# Nanobody mutations at a tryptophan-rich site of a DUF1850 domain

A β-strand tryptophan, pressed against the binder's CDR2 loop, marked the site studied on the target, a DUF1850 domain-containing protein. The binder was a 117-residue nanobody, numbered sequentially along its chain. All structures and binding effects were computed rather than measured.

Target: MALCVLAGGKLAMLAASAFTLAWTHSIEKTAWEEDWQVIPAGLQLVEARVKGSGAGMEPPPDARLEDGWFVWKPDMPAQDRLTLAASGATGAGWTLCAAGECLSLGEDASAPVTVQLCGG

Starting design and first running best: EVQLVESGGGLVQPGRSLTLSCAASGSTVNYNPMGWYRQAPGKQRELVAAIDLGATYYADSVKGRFTISRDNAKNSIYLQMNSLRPEDTALYYCARSDTPSDDFDYWGQGTQVTVSS

## CDR2 and CDR3

Step 1 combined A55I and D103A. Binder Ala55 had rested against target Trp32, Met57 and Trp72, and binder Asp103 had hydrogen-bonded to target Ser87. Against the running best, the pair was predicted to be worse. No reliable pose emerged, and either crowding at position 55 or the missing hydrogen bond could have been responsible.

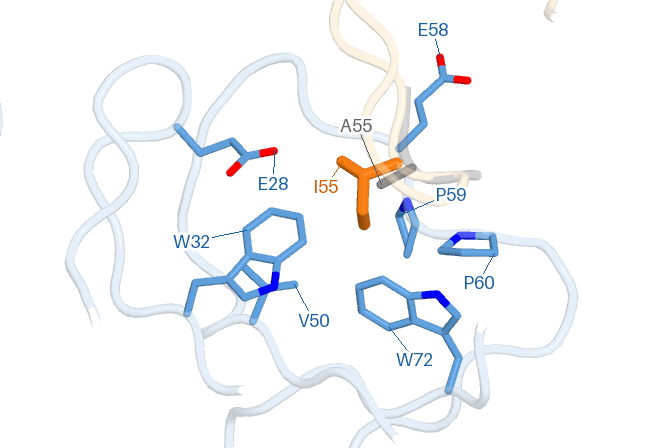
A55I, with the old side chain gray, the new one orange, and target residues including Trp32, Pro60 and Trp72 blue. Only one of the repeated predictions is pictured each time, with dashes for its possible hydrogen bonds; only those that persist from model to model count as bonds in the text.

Step 2 made T56N, where the threonine had shared a backbone hydrogen bond with target Glu58. Predicted binding was weaker than for the running best. The complex could not be placed with confidence; β-branched threonine may have helped keep the backbone extended for that bond.

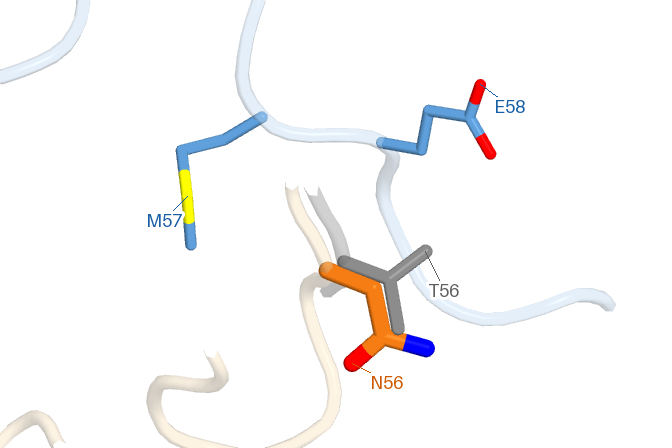
T56N beside target Met57 and Glu58.

Step 3, P100D, replaced a proline lying against target Leu84. The computed consequence for complex formation was negligible, and proline was retained. The aspartate formed a backbone hydrogen bond with target Thr83 but approached the like charge of target Glu34, effects that may have cancelled.

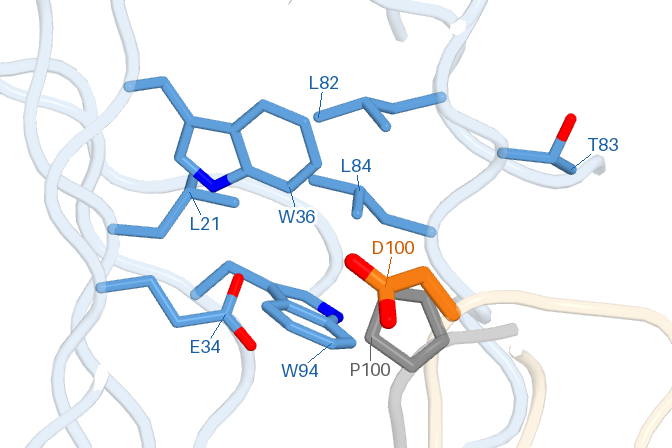
P100D near target Glu34, Thr83 and Leu84.

Step 4, D52F, replaced an aspartate that had hydrogen-bonded to target His25 and touched Trp32 and Met57. In the model, the mutation left the nanobody better at binding, and it was carried forward. Phe52 packed against target Trp23 and Trp32. Binder Tyr31 gained a hydrogen bond to target Glu34 and contact with Trp36, while binder Asp102 lost some contact with target Ser26. An aromatic ring probably suited the tryptophans better than a carboxylate, which is costly to remove from water.

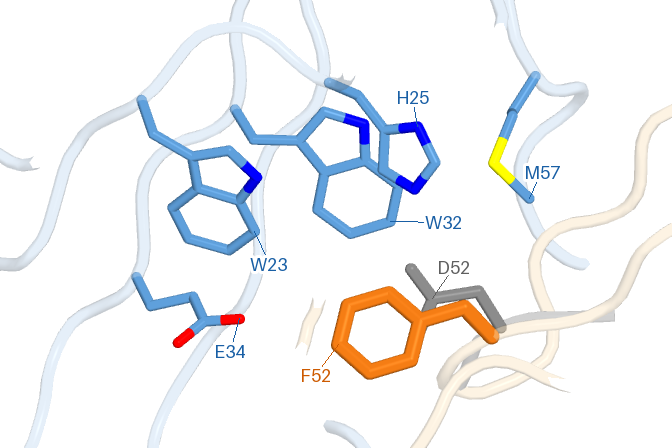
D52F among target Trp23, His25 and Trp32.

## CDR1 and CDR2 along the tryptophan face

Step 5, A55Y, changed the alanine that met target Trp32, Met57 and Trp72. The variant was predicted to bind far worse. It gave no dependable pose, suggesting that a space suited to a methyl group could not take a phenol ring.

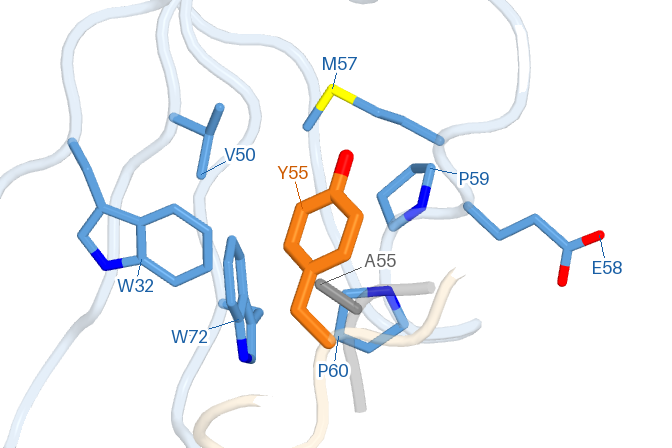
A55Y near target Trp32, Met57 and Trp72.

Step 6 made Y31M in CDR1. The tyrosine had hydrogen-bonded to target Glu34 and packed against it, Trp36, Met76 and Leu82. The variant was predicted to bind the target far less well. Its placement was uncertain, but methionine, though hydrophobic, presumably could not replace a rigid ring bearing a hydroxyl.

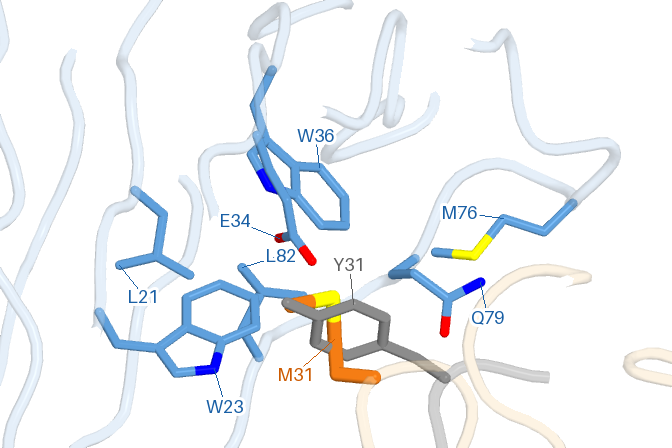
Y31M among target Glu34, Trp36, Met76 and Leu82.

Step 7 paired N30W with L53W. Binder Asn30 had touched target Met76, while binder Leu53 had met target Leu45 and Pro74 and made a backbone hydrogen bond to Trp72. Relative to the running best, the prediction was far worse. No trustworthy pose resulted, and either indole may have been too bulky.

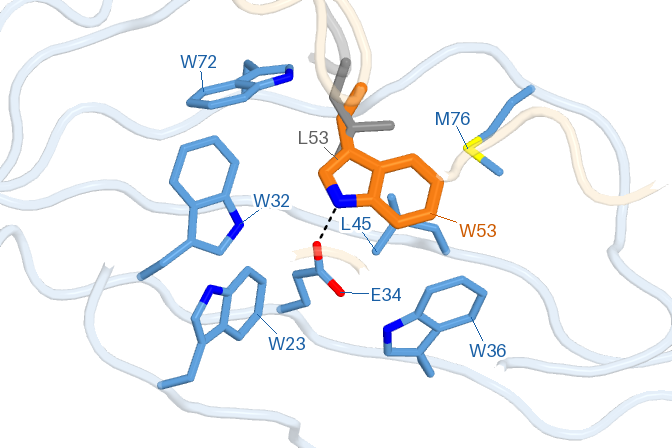
L53W near target Trp32, Leu45 and Trp72.

Step 8, Y57N, removed a ring that had covered target Ile27 and Met57. Predicted binding was about equivalent to that of the running best, which stayed unchanged. The asparagine touched target Gly56 and Met57 and hydrogen-bonded to the Gly56 backbone, perhaps offsetting the lost Ile27 contact.

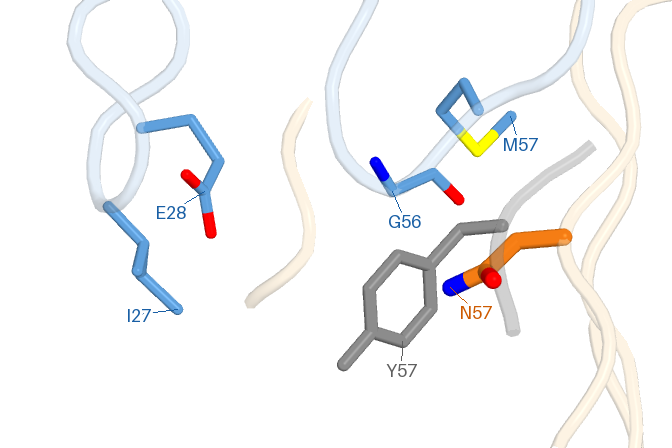
Y57N beside target Ile27, Gly56 and Met57.

Step 9 combined P33T and Y57I. Binder Pro33 had made no consistent contact, and binder Tyr57 had lain on target Ile27 and Met57. The computed consequence was a large gain in binding, and both mutations joined the running best. Binder Ile57 packed against target Ile27, Gly56 and Met57, while binder Thr33 grazed target His25 and Ile27.

Elsewhere, binder Asn30 gained contact with target Pro77 and hydrogen bonds to Gln79, while binder Ala55 and Pro100 parted from target Met57 and Leu84, respectively. Isoleucine may have fitted the nonpolar patch more closely, or removing proline may have let CDR1 settle differently. Neither mutation was tested alone.

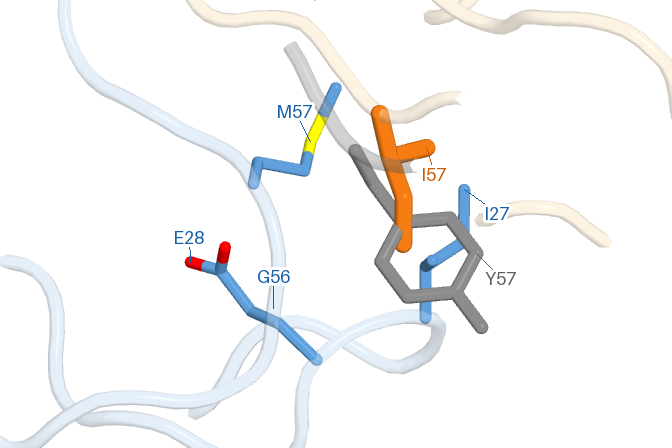
Y57I beside target Ile27, Gly56 and Met57.

## The CDR1 rim and CDR3

Step 10, T28L, altered a threonine that had only brushed target Gln79. In the model, the mutation left the nanobody worse at binding. Leucine made the same marginal contact, but binder Tyr31 lost contact with target Trp94, and binder Leu53 with target Trp32. The local contacts did not explain these changes.

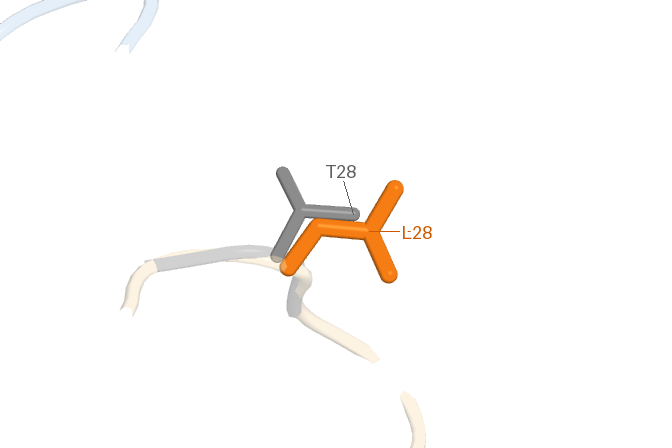
T28L, with no target residue close enough to be drawn.

Step 11 made V29F, where valine had likewise skimmed target Gln79. The mutation appeared to hurt predicted binding severely. The ring only grazed target Gln79 and Arg81, while binder Asn30 and Tyr31 lost hydrogen bonding to target Gln79. The added bulk may have displaced the loop.

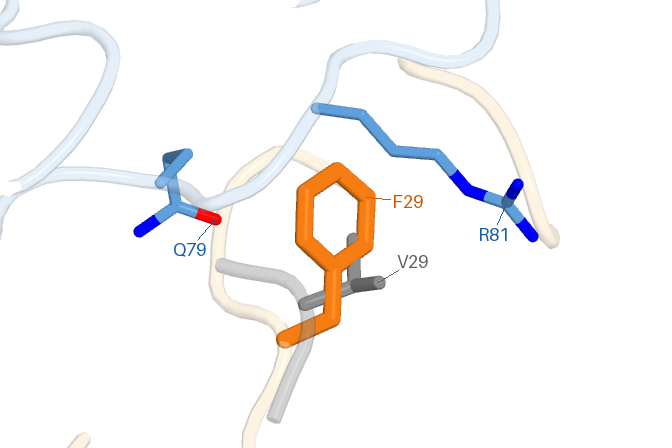
V29F near target Gln79 and Arg81.

Step 12 joined T28Y and S101D. Binder Thr28 had lightly touched target Gln79, and binder Ser101 had brushed target Ser26 and Ala85. The variant was predicted to bind worse. Tyr28 found no lasting contact, whereas Asp101 packed against target Trp23, His25 and Ser26 and hydrogen-bonded to Ser26. The tryptophan contacts lost in step 10 were lost again, hinting at a cost of replacing Thr28, although partly burying the aspartate could also have contributed.

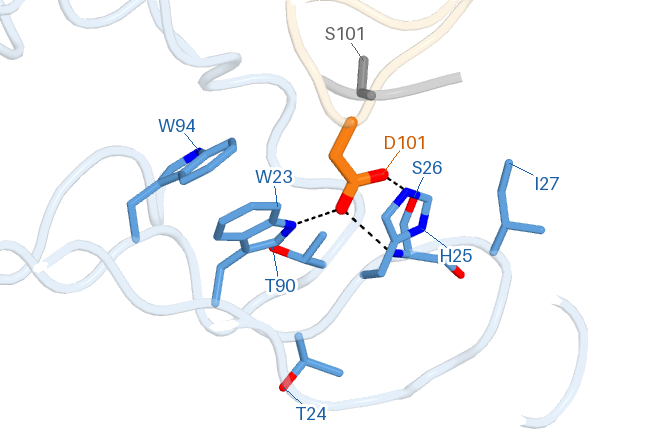
S101D near target Trp23, His25 and Ser26.

Step 13, N30S, shortened an asparagine that had met target Met76, Pro77 and Gln79 and hydrogen-bonded to the last. Compared with the running best, the prediction was about the same, and asparagine was kept. Serine preserved the Met76 contact and the backbone bond to Gln79, although binder Tyr31 and Leu53 lost some packing. The backbone bond may therefore have mattered more than the side-chain amide.

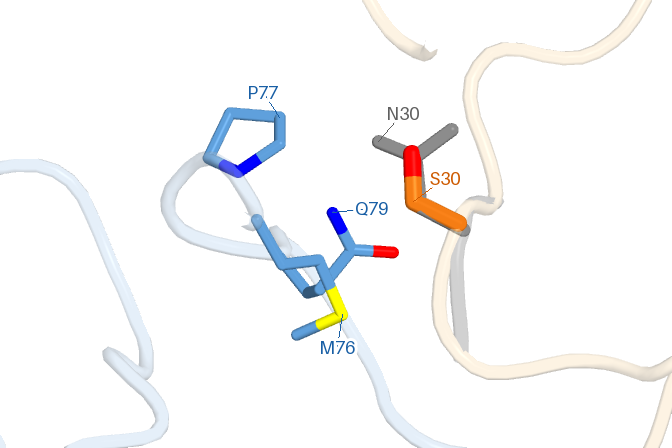
N30S beside target Met76, Pro77 and Gln79.

## Central contacts of the three loops

Step 14 combined L53G and D102L. Binder Leu53 had packed against target Trp32, Leu45 and Pro74, with a backbone bond to Trp72. Binder Asp102 had hydrogen-bonded to target Ser26 and touched Ile27. Predicted binding was far weaker than for the running best. The pose shifted, with Gly53 just reaching target Met76 and Leu102 resting on target Gly56. CDR1 lost contacts with target Met76, Pro77 and Gln79 and gained others with Thr83, Leu84 and Ala85. Losing the hydrophobic anchor, the polar one or both probably allowed the slip.

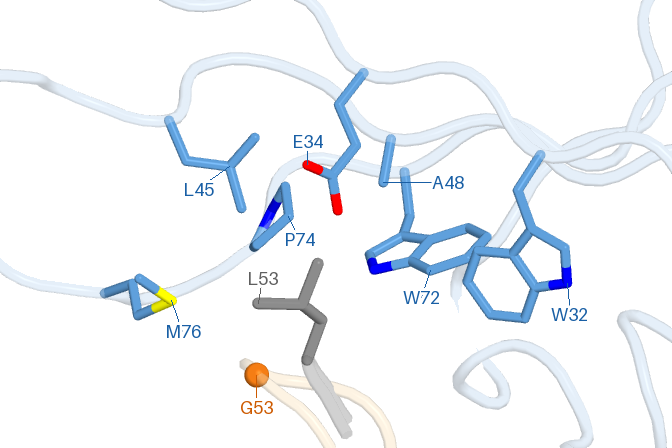
L53G among target Trp32, Leu45, Pro74 and Met76.

Step 15 paired A55V with T99W. Binder Ala55 had touched target Trp32 and Trp72, and binder Thr99 had lain along target Thr83, Leu84 and Ala85. The computed consequence for complex formation was a large loss. Valine added contacts with target Met57 and Pro60, but the new tryptophan found no steady partner, and CDR1 lost hydrogen bonds to target Gln79. Either larger side chain could have unseated the binder.

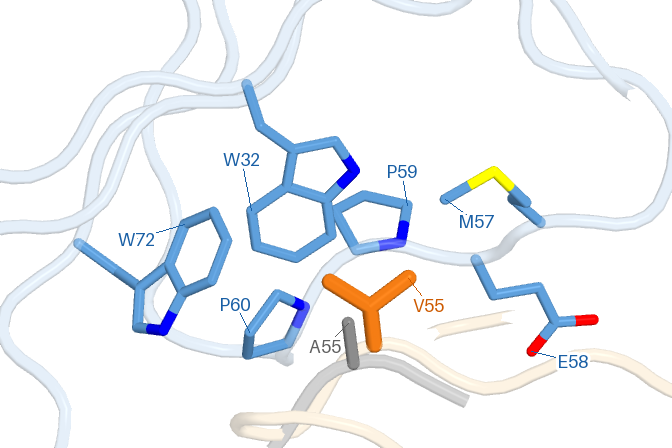
A55V near target Trp32, Met57, Pro60 and Trp72.

Step 16 made Y31R. The tyrosine had hydrogen-bonded to target Glu34, made a backbone bond to Gln79, and nestled among Trp36, Met76, Leu82, Leu84 and Trp94. In the model, the mutation left the nanobody far worse at binding. Arginine formed a salt bridge with target Glu34 but packed only against Leu84 and Trp94. CDR1 rearranged its contacts, with binder Asn30 leaving target Met76 and Pro77 for the Arg81 backbone. Charge pairing apparently could not replace a ring in this largely hydrophobic pocket.

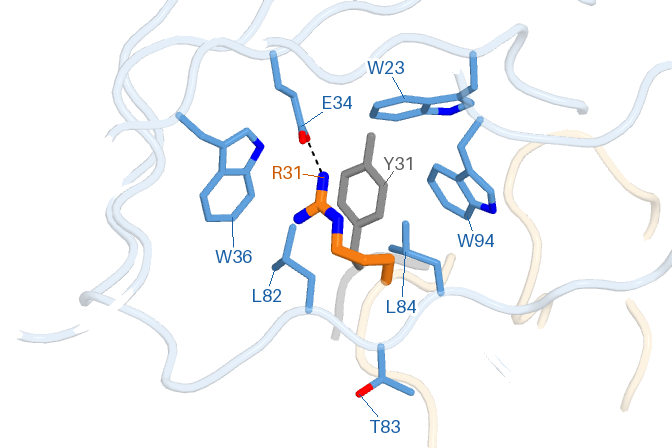
Y31R near target Glu34, Trp36, Leu84 and Trp94, with the old binder laid onto the new pose.

## The whole interface

The overall best was the step 9 design, carrying P33T, D52F and Y57I. It was predicted to bind far better than the start, and its interface was modelled with moderate confidence.

Final design: EVQLVESGGGLVQPGRSLTLSCAASGSTVNYNTMGWYRQAPGKQRELVAAIFLGATIYADSVKGRFTISRDNAKNSIYLQMNSLRPEDTALYYCARSDTPSDDFDYWGQGTQVTVSS

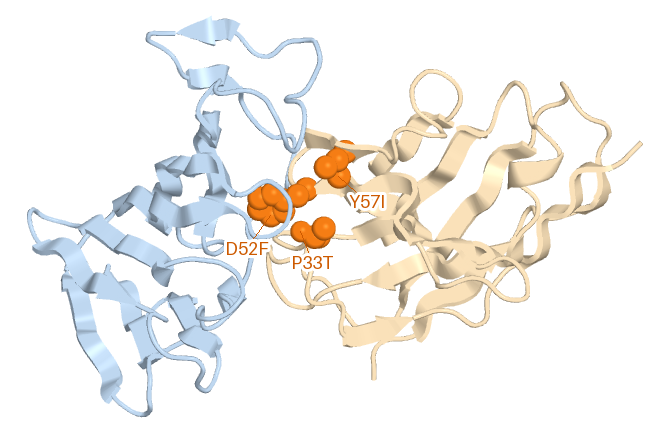
The final complex, with the target pale blue, the binder pale orange and the side chains changed by P33T, D52F and Y57I as orange spheres.

The predictions favored a binder with two aromatic anchors: Tyr31, filling a hydrophobic pocket while hydrogen-bonding to target Glu34, and Phe52, lying against target Trp23 and Trp32. Around these they favored a small Ala55, a threonine at 56 for backbone pairing, and Ile57 together with Thr33. Hydrophobic Leu53, compact Thr99 and hydrogen-bonding Asp102 also appeared worth keeping, although each was changed only in a double mutant.

Binder positions 30, 57 and 100 each tolerated a small polar replacement. The predictions disfavored bulk at position 55, larger hydrophobic residues at 28 and 29, and loss of the tyrosine at 31, even in exchange for a salt bridge.